# Mutating a nanobody against a bacterial DUF427 domain-containing protein

Target, a DUF427 domain-containing protein: MSKPRLQPGPDHPITITPTGGRVTVTAGGTVVADTANALTLQEASYPPVQYIPLADVDRSLLTRSDKQTYCPYKGDAGYYSLPGAADAVWEYTDPYDAVAGIRGHVAFYPDKVELRIADRTAAG

Starting nanobody binder, numbered sequentially along its chain: EVQLVESGGGLVQPGRSLTLSCAASGFTVSDYFMGWYRQAPGKQRELVAAIHRGYIEYADSVKGRFTISRDNAKNSIYLQMNSLRPEDTALYYCAALDHYLPDEYWGQGTQVTVSS

Computed backbone of the complex, before any changes:
């Protein structure tokens, strides 16, 4: 079974840029991640998504999941659970070239965590 | 809550036509990669046809006989199946791939049986 593969373009743009500020993720009052190195993925007309270096996540809170999904633009996603929040974290471990920058980063479902982005302290 | 409901399957003779429908709720079909998949007994599930924005793809085995379409007002996709053959017999699934907050959504399937 072949999986469909699509390239970003004018109809479906994807950009990845440094967020430029401090990003904090909490779940149930516990800090899950706190990083200055997040990336902002902007895709089509969707709200932006923060991709956080896995190295900046408290891995003691992560439990690997058997869940997998597929995105035609990004590739296969694997998952982690947080305490009290099943499959709350996704990772494209081998992203397609068009989104290669998110390799080694994770993202969080907005209904399962509290994510805050501090104001930037320097203009790009 | 995301839901996909297929309909239109049935038993038909070779050479006849069927139209499958998939009604979606909980999301907008024009925003997602939408596809028809099928699984025949003893075989793996395979992509039959897909539609996303200006992109349309068909499996080689159905090209020229099947047509996928999208009706944004009804939030639905369709599969027009012409010149049906016994090898088209399968359970047909509607699927949506969420590329933003990644997930996969699948309907329960509608059976198509092509037999004399």
């Amino acid at each position: 079974m072949s999986k469909p593969r699509l390239q970003p373009g004018p109809d479906h743009p994807i950009t990845i840029t440094p967020t430029g500020g401090r990003v904090t993720v909490t779940a149930g009052g516990t800090v899950v991640a706190d990083t200055a190195n997040a990336l902002t993925l902007q895709e089509a007309s969707y709200p932006p998504v923060q991709y956080i270096p896995l190295a900046d996540v408290d891995r003691s809170l992560l439990t690997r999941s058997d869940k997998q999904t597929y995105c035609p633009y990004k590739g296969d996603a694997g998952y982690y659970s947080l305490p009290g929040a099943a499959d709350a974290v996704w990772e494209y471990t081998d992203p397609y070239d068009a989104v290669a920058g998110i390799r080694g980063h994770v993202a969080f479902y907005p209904d399962k965590v509290e994510l805050r982005i501090a104001d930037r302290t320097a203009a790009g | 809550e995301v839901q996909l409901v297929e309909s239109g399957g049935g038993l038909v003779q070779p050479g006849r036509s069927l139209t499958l429908s998939c009604a979606a709720s909980g999301f907008t079909v024009s925003d997602y990669f939408m596809g028809w998949y099928r699984q025949a007994p003893g075989k793996q599930r395979e992509l039959v046809a897909a539609i996303h924005r200006g992109y349309i793809e068909y499996a080689d085995s159905v090209k020229g006989r099947f047509t996928i379409s999208r009706d944004n007002a009804k939030n639905s996709i369709y599969l027009q199946m012409n010149s049906l053959r016994p090898e088209d017999t399968a359970l047909y699934y509607c699927a949506a791939l969420d590329h933003y907050l990644p997930d996969e959504y699948w309907g329960q399937g509608t059976q198509v049986t092509v037999s004399s």

All structures and binding outcomes here are computed predictions; none was measured.

## Y to S at position 100, P to A at position 102

Binder Y100 rests against target Y46, P47 and V49, while binder P102 meets target W90 and Y92 and makes backbone hydrogen bonds to Y79 and Y109. What happens when both shrink?

Predicted affinity falls, and the starting design remains the baseline. A102 preserves the proline's contacts, but S100 reaches only target Y46. Losing the tyrosine's broad surface is a plausible cause, though either mutation could contribute.

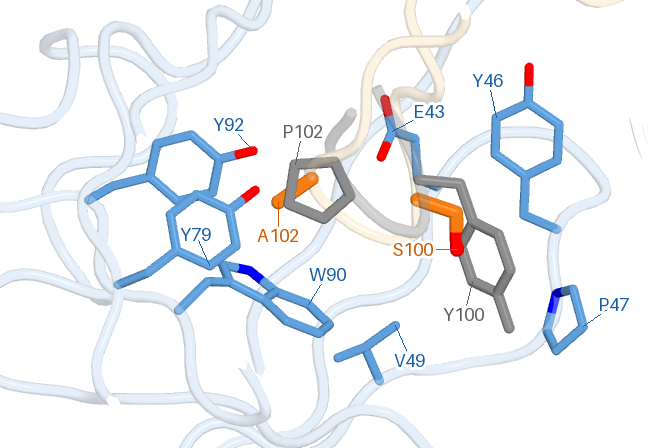
Y to S at position 100 and P to A at position 102, with old side chains gray, new ones orange and target residues, including Y46, P47 and W90, blue. The close-ups each come from a single predicted structure, whose polar contacts are dashed; a bond that most other predictions lack is treated as absent in the text.

## L to E at position 97, L to I at position 101

Binder L97 touches target P72, and binder L101 lies against target W90, Y109 and P110. How do an acid and a leucine isomer fare here?

The variant comes out far behind in the prediction and is dropped. I101 keeps the same partners, whereas E97 leaves target P72 and only grazes Y70. A charged group probably suits that nonpolar proline ring poorly.

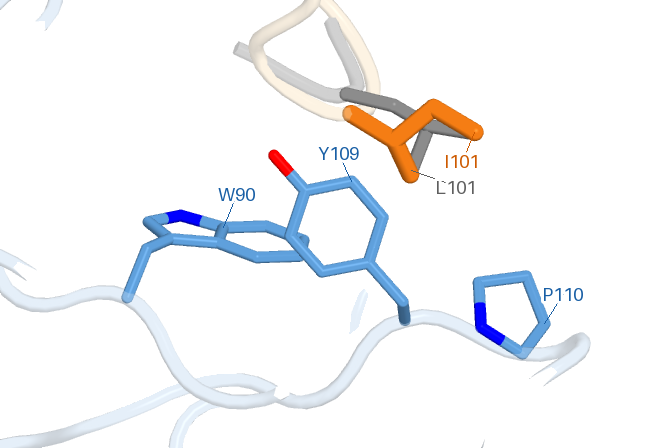
L to I at position 101, beside target W90, Y109 and P110.

## R to K at position 53, Y to F at position 55

Binder R53 leans on target D11 and hydrogen-bonds to its backbone and to H12; binder Y55 touches target L6. Do conservative swaps matter?

Predicted affinity is essentially level, so the baseline stays. K53 retains the hydrogen bonds and F55 still meets target L6, suggesting that neither arginine's particular head group nor tyrosine's hydroxyl is essential.

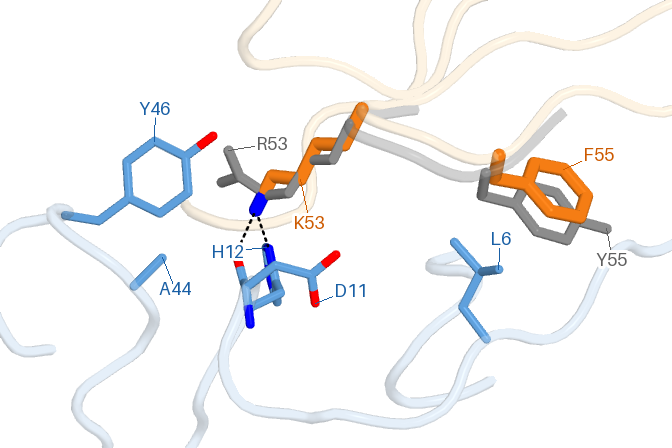
R to K at position 53 and Y to F at position 55, with target L6, D11 and H12.

## L to I at position 101

What if isoleucine alone replaces the binder leucine that sits against target W90, Y109 and P110?

This variant comes out behind in the prediction, and leucine stays. I101 touches the same residues, so the contacts do not explain the loss; branching nearer the backbone may fit less comfortably. The larger drop when E97 was also present suggests that the glutamate carried its own cost.

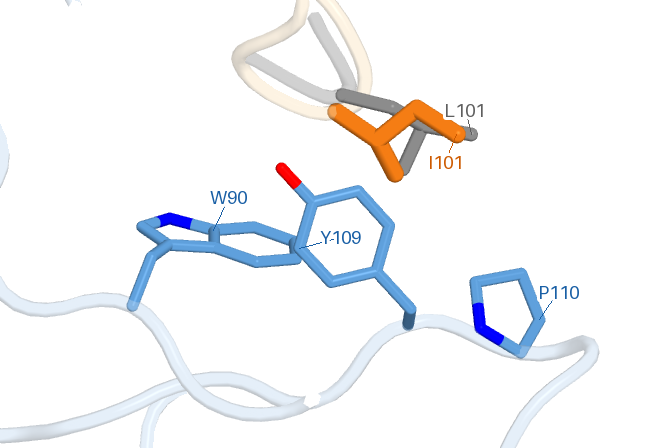
L to I at position 101, among target W90, Y109 and P110.

## Y to L at position 32, H to T at position 99

Binder Y32 has no lasting target contact. Binder H99 sits among target H12, Y46, C71 and Y73, its backbone hydrogen-bonded to K74. What do smaller residues do?

Predicted affinity rises sharply, and both mutations enter the baseline. L32 also lacks a steady partner. T99 keeps target C71, Y73 and K74 and forms hydrogen bonds with E43 and Y46. A compact side chain with a hydroxyl may suit this partly polar site, but an indirect contribution from L32 cannot be excluded.

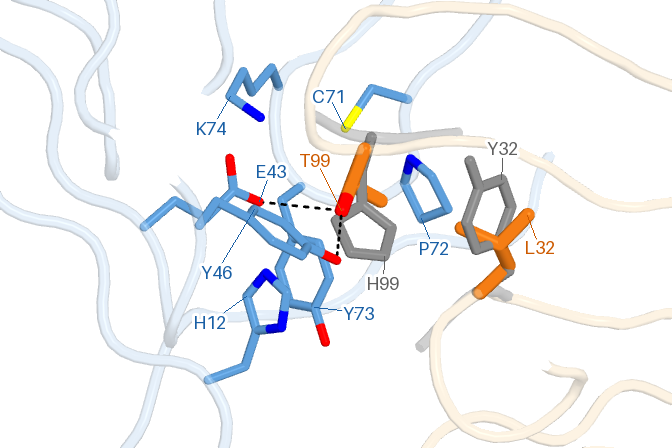
Y to L at position 32 and H to T at position 99, with target E43, Y46, C71 and Y73.

## T to P at position 99, Y to A at position 100

Binder T99 now hydrogen-bonds to target E43 and Y46, and binder Y100 covers target Y46, P47 and V49. Where do proline and alanine leave the design?

They leave it far behind in the prediction, and neither is kept. P99 touches target H12 and Y46 but gives up the hydroxyl's bonds and contact with C71 and Y73. A100 reaches only target Y46. Lost polar bonding and lost surface probably add up.

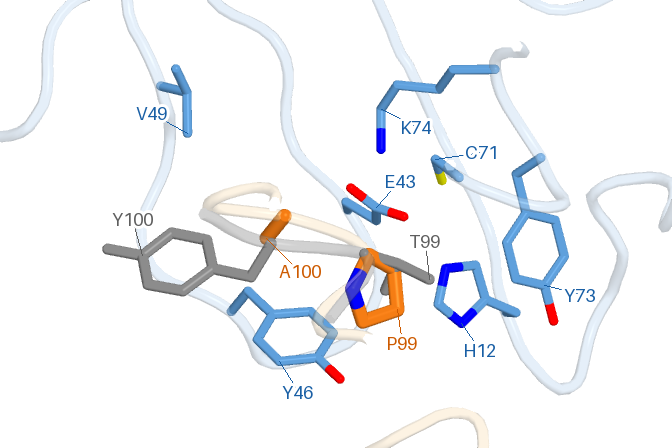
T to P at position 99 and Y to A at position 100, near target E43, Y46 and V49.

## F to V at position 33, Y to H at position 55

Binder F33 contacts target P4, L6 and P72, and binder Y55 also meets that L6. What follows from trimming both?

The variant comes out ahead in the prediction and becomes the baseline. V33 keeps target L6 and P72, while H55 hydrogen-bonds to target D11. In the binder's framework, Y37 now meets target P4 and L47 bonds backbone to backbone with target S2. These gains may outweigh the losses, which include binder D103's salt bridge to target K67. Neither mutation can be credited alone.

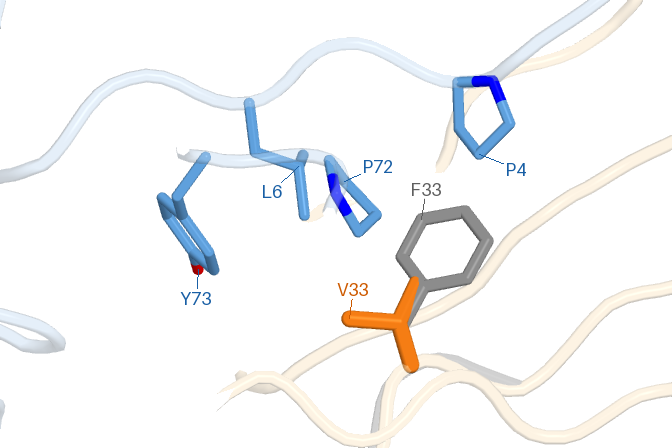
F to V at position 33, beside target P4, L6 and P72.

## L to F at position 101, P to N at position 102

Binder L101 touches target W90, Y109 and P110. Binder P102 shares that W90, with backbone bonds to target T69 and Y79. How are an aromatic ring and an amide received?

Predicted affinity falls steeply, leaving the baseline unchanged. F101 retains target Y109 and P110, and N102 hydrogen-bonds to target Y92, but neither touches W90. Binder R53 and H55 also lose their hydrogen bonds. Uncovering the tryptophan may unsettle the wider fit.

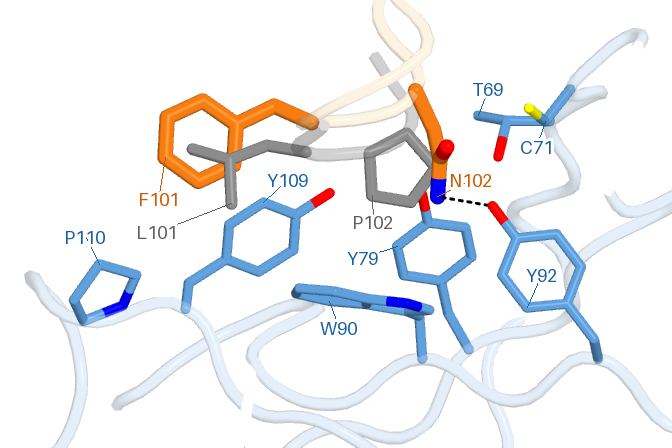
L to F at position 101 and P to N at position 102, with target W90, Y92 and Y109.

## H to S at position 55, P to A at position 102

Binder H55 hydrogen-bonds to target D11, and binder P102 engages target T69, Y79 and W90. What comes of shortening both?

The prediction puts this variant far behind, so it is set aside. S55 loses target D11 and merely brushes L6; A102 keeps target Y79 and W90 but loses T69. Serine may be too short, and alanine may loosen a loop that proline holds in shape.

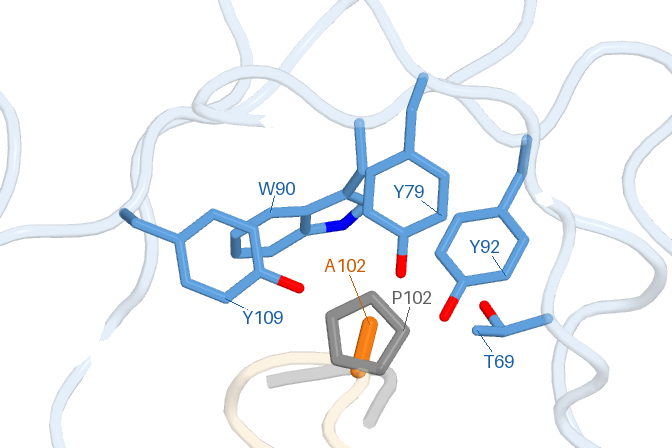
P to A at position 102, near target T69, Y79 and W90.

## Y to L at position 100, D to W at position 103

Binder Y100 spans target Y46, P47 and V49, while binder D103 now touches and hydrogen-bonds to target Y109. How does a more hydrophobic pair compare?

Predicted affinity falls a long way, and the baseline holds. L100 keeps the tyrosine's partners, and W103 meets target Y109 without the hydrogen bond. Binder L47 and E57 lose bonds to target S2 and R5, respectively, hinting that the whole nanobody shifts.

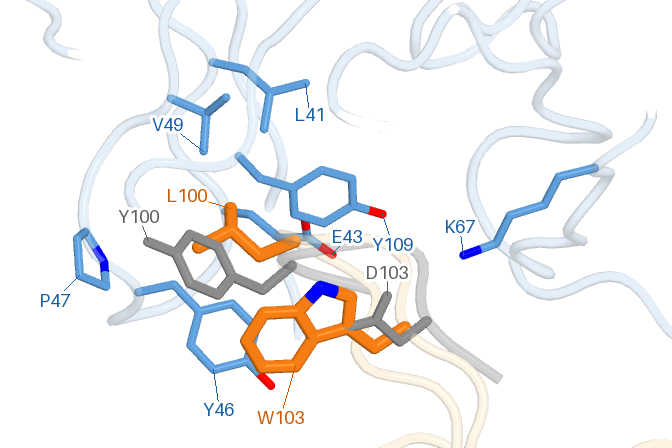
Y to L at position 100 and D to W at position 103, with target Y46, P47, V49 and Y109.

## V to T at position 33, P to L at position 102

Binder V33 lies against target L6 and P72, and binder P102 against target W90. What if the first gains a hydroxyl and the second becomes a bulkier leucine?

The variant lands far behind in the prediction and is discarded. No reliable bound arrangement emerges, so contacts cannot explain the result. Added polarity at a nonpolar patch and lost loop rigidity are both possibilities.

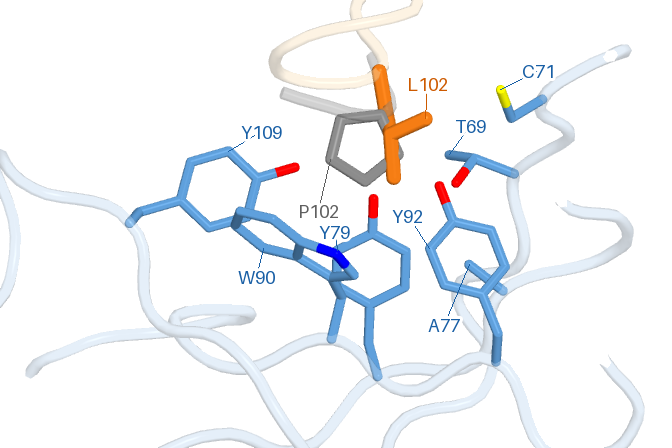
P to L at position 102, with target T69, Y79 and W90.

## H to F at position 52

Binder H52 nestles among target L6, H12 and Y73, hydrogen-bonding to the last. What does a ring without nitrogen do there?

Predicted affinity rises, and F52 joins the baseline. It keeps the same neighbours without the hydrogen bond, and binder H55 gains contact with target L6. The larger, nonpolar ring probably fills this space better, even though other bonds disappear too, including binder T99's to target E43.

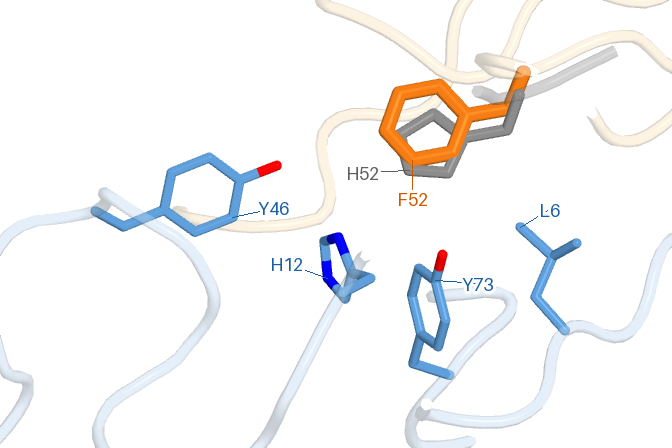
H to F at position 52, among target L6, H12 and Y73.

## T to Y at position 99

Binder T99 hydrogen-bonds to target Y46 and fits against C71 and Y73. How does a hydroxyl carried on a large ring compare?

It comes out far behind in the prediction, so threonine remains. Y99 still bonds to target Y46 and reaches H12, but loses C71. Binder F52 loses target H12, and some framework contacts go. The ring likely crowds a site better suited to a small residue.

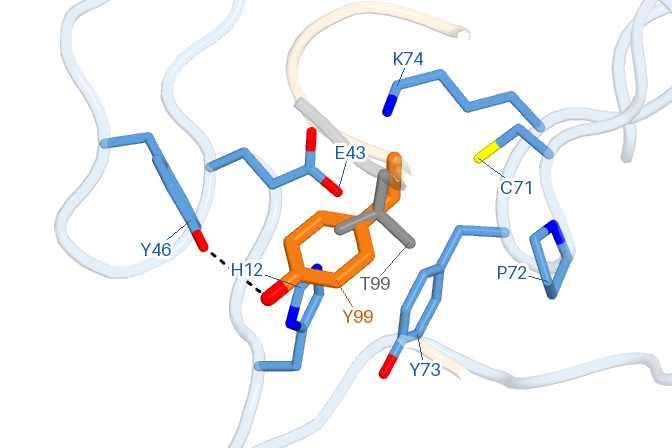
T to Y at position 99, beside target H12, Y46, C71 and Y73.

## E to V at position 57

Binder E57 hydrogen-bonds to the backbone of target R5. What changes with a nonpolar valine?

Predicted affinity hardly moves, and the baseline keeps E57. V57 makes only glancing contact with target P4, R5 and L6. The original bond may be worth little, perhaps because water can satisfy the same groups.

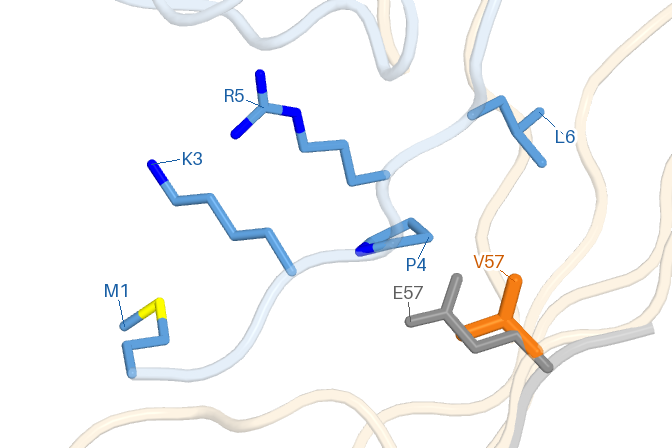
E to V at position 57, near target P4, R5 and L6.

## D to Y at position 103

Binder D103 both touches and hydrogen-bonds to target Y109. Which way does an aromatic replacement move the design?

Predicted affinity falls, and aspartate is retained. Y103 lies against target Y109 without bonding to it, although binder T99 and P102 gain hydrogen bonds. As with the earlier tryptophan, this suggests that a short polar acceptor suits the spot better than a ring.

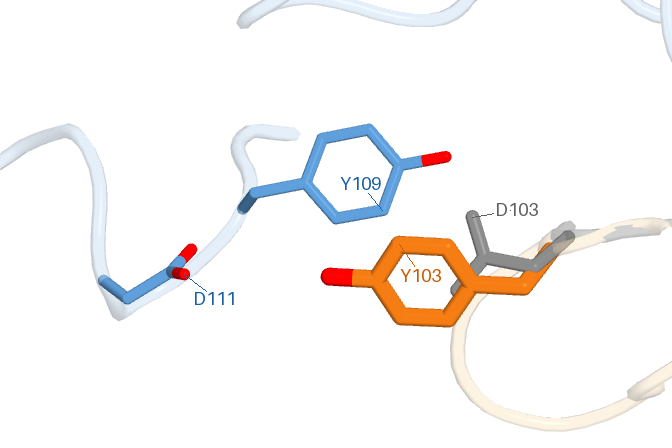
D to Y at position 103, with target Y109 and D111.

## T to Y at position 99, Y to G at position 100

Binder T99 contacts target Y46, C71 and Y73, and binder Y100 covers target Y46, P47 and V49. What if the tyrosine effectively moves back one place, with glycine after it?

Predicted affinity falls heavily, and neither mutation is adopted. The modelled binding position is too uncertain to read contacts from. The variant plausibly combines crowding at 99 with lost surface and extra flexibility at 100.

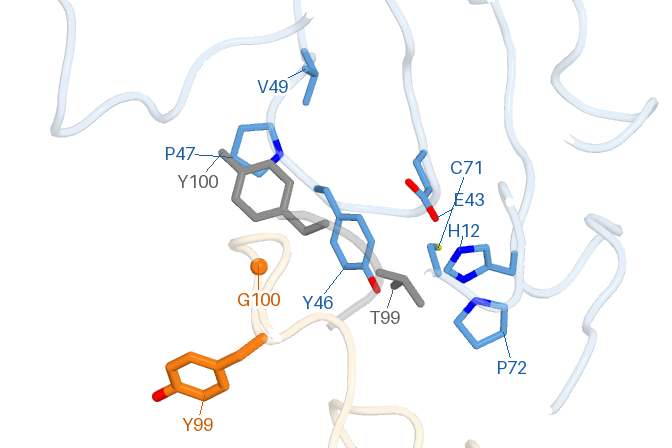
T to Y at position 99 and Y to G at position 100, laid onto the baseline's pose, with target Y46, P47, V49 and C71.

## What the predictions favor

The best design comes out far ahead of the start in the prediction, with a confidently modelled interface. It carries Y to L at position 32, F to V at position 33, H to F at position 52, Y to H at position 55 and H to T at position 99.

Its sequence: EVQLVESGGGLVQPGRSLTLSCAASGFTVSDLVMGWYRQAPGKQRELVAAIFRGHIEYADSVKGRFTISRDNAKNSIYLQMNSLRPEDTALYYCAALDTYLPDEYWGQGTQVTVSS

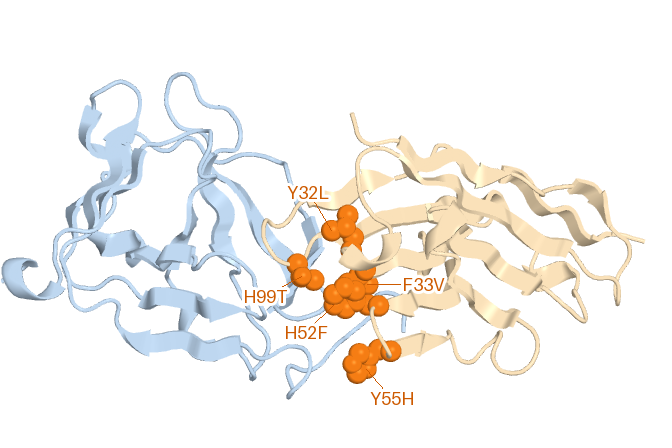
The final complex, with the target pale blue, the binder pale orange and side chains that differ from the start as orange spheres.

Much of the modelled interface runs through the binder's CDR3 loop. The predictions favor leucine at 97 against target P72, a small hydroxyl-bearing residue at 99 near target Y46 and C71, and tyrosine at 100 across target Y46, P47 and V49. They also favor leucine at 101 and proline at 102 against target W90, and aspartate at 103 bonded to target Y109.

Elsewhere, they favor a nonpolar ring at 52 among target L6, H12 and Y73, and valine at 33 together with histidine at 55, a pairing that brings the framework against the target's N-terminal stretch. Position 53 appears to accept either arginine or lysine near target D11, and 57 tolerates valine.

The predictions argue against charge at 97, bulk at 99, isoleucine at 101 and large rings at 103. They also discourage replacing binder Y100 or P102, though that evidence comes only from paired mutations.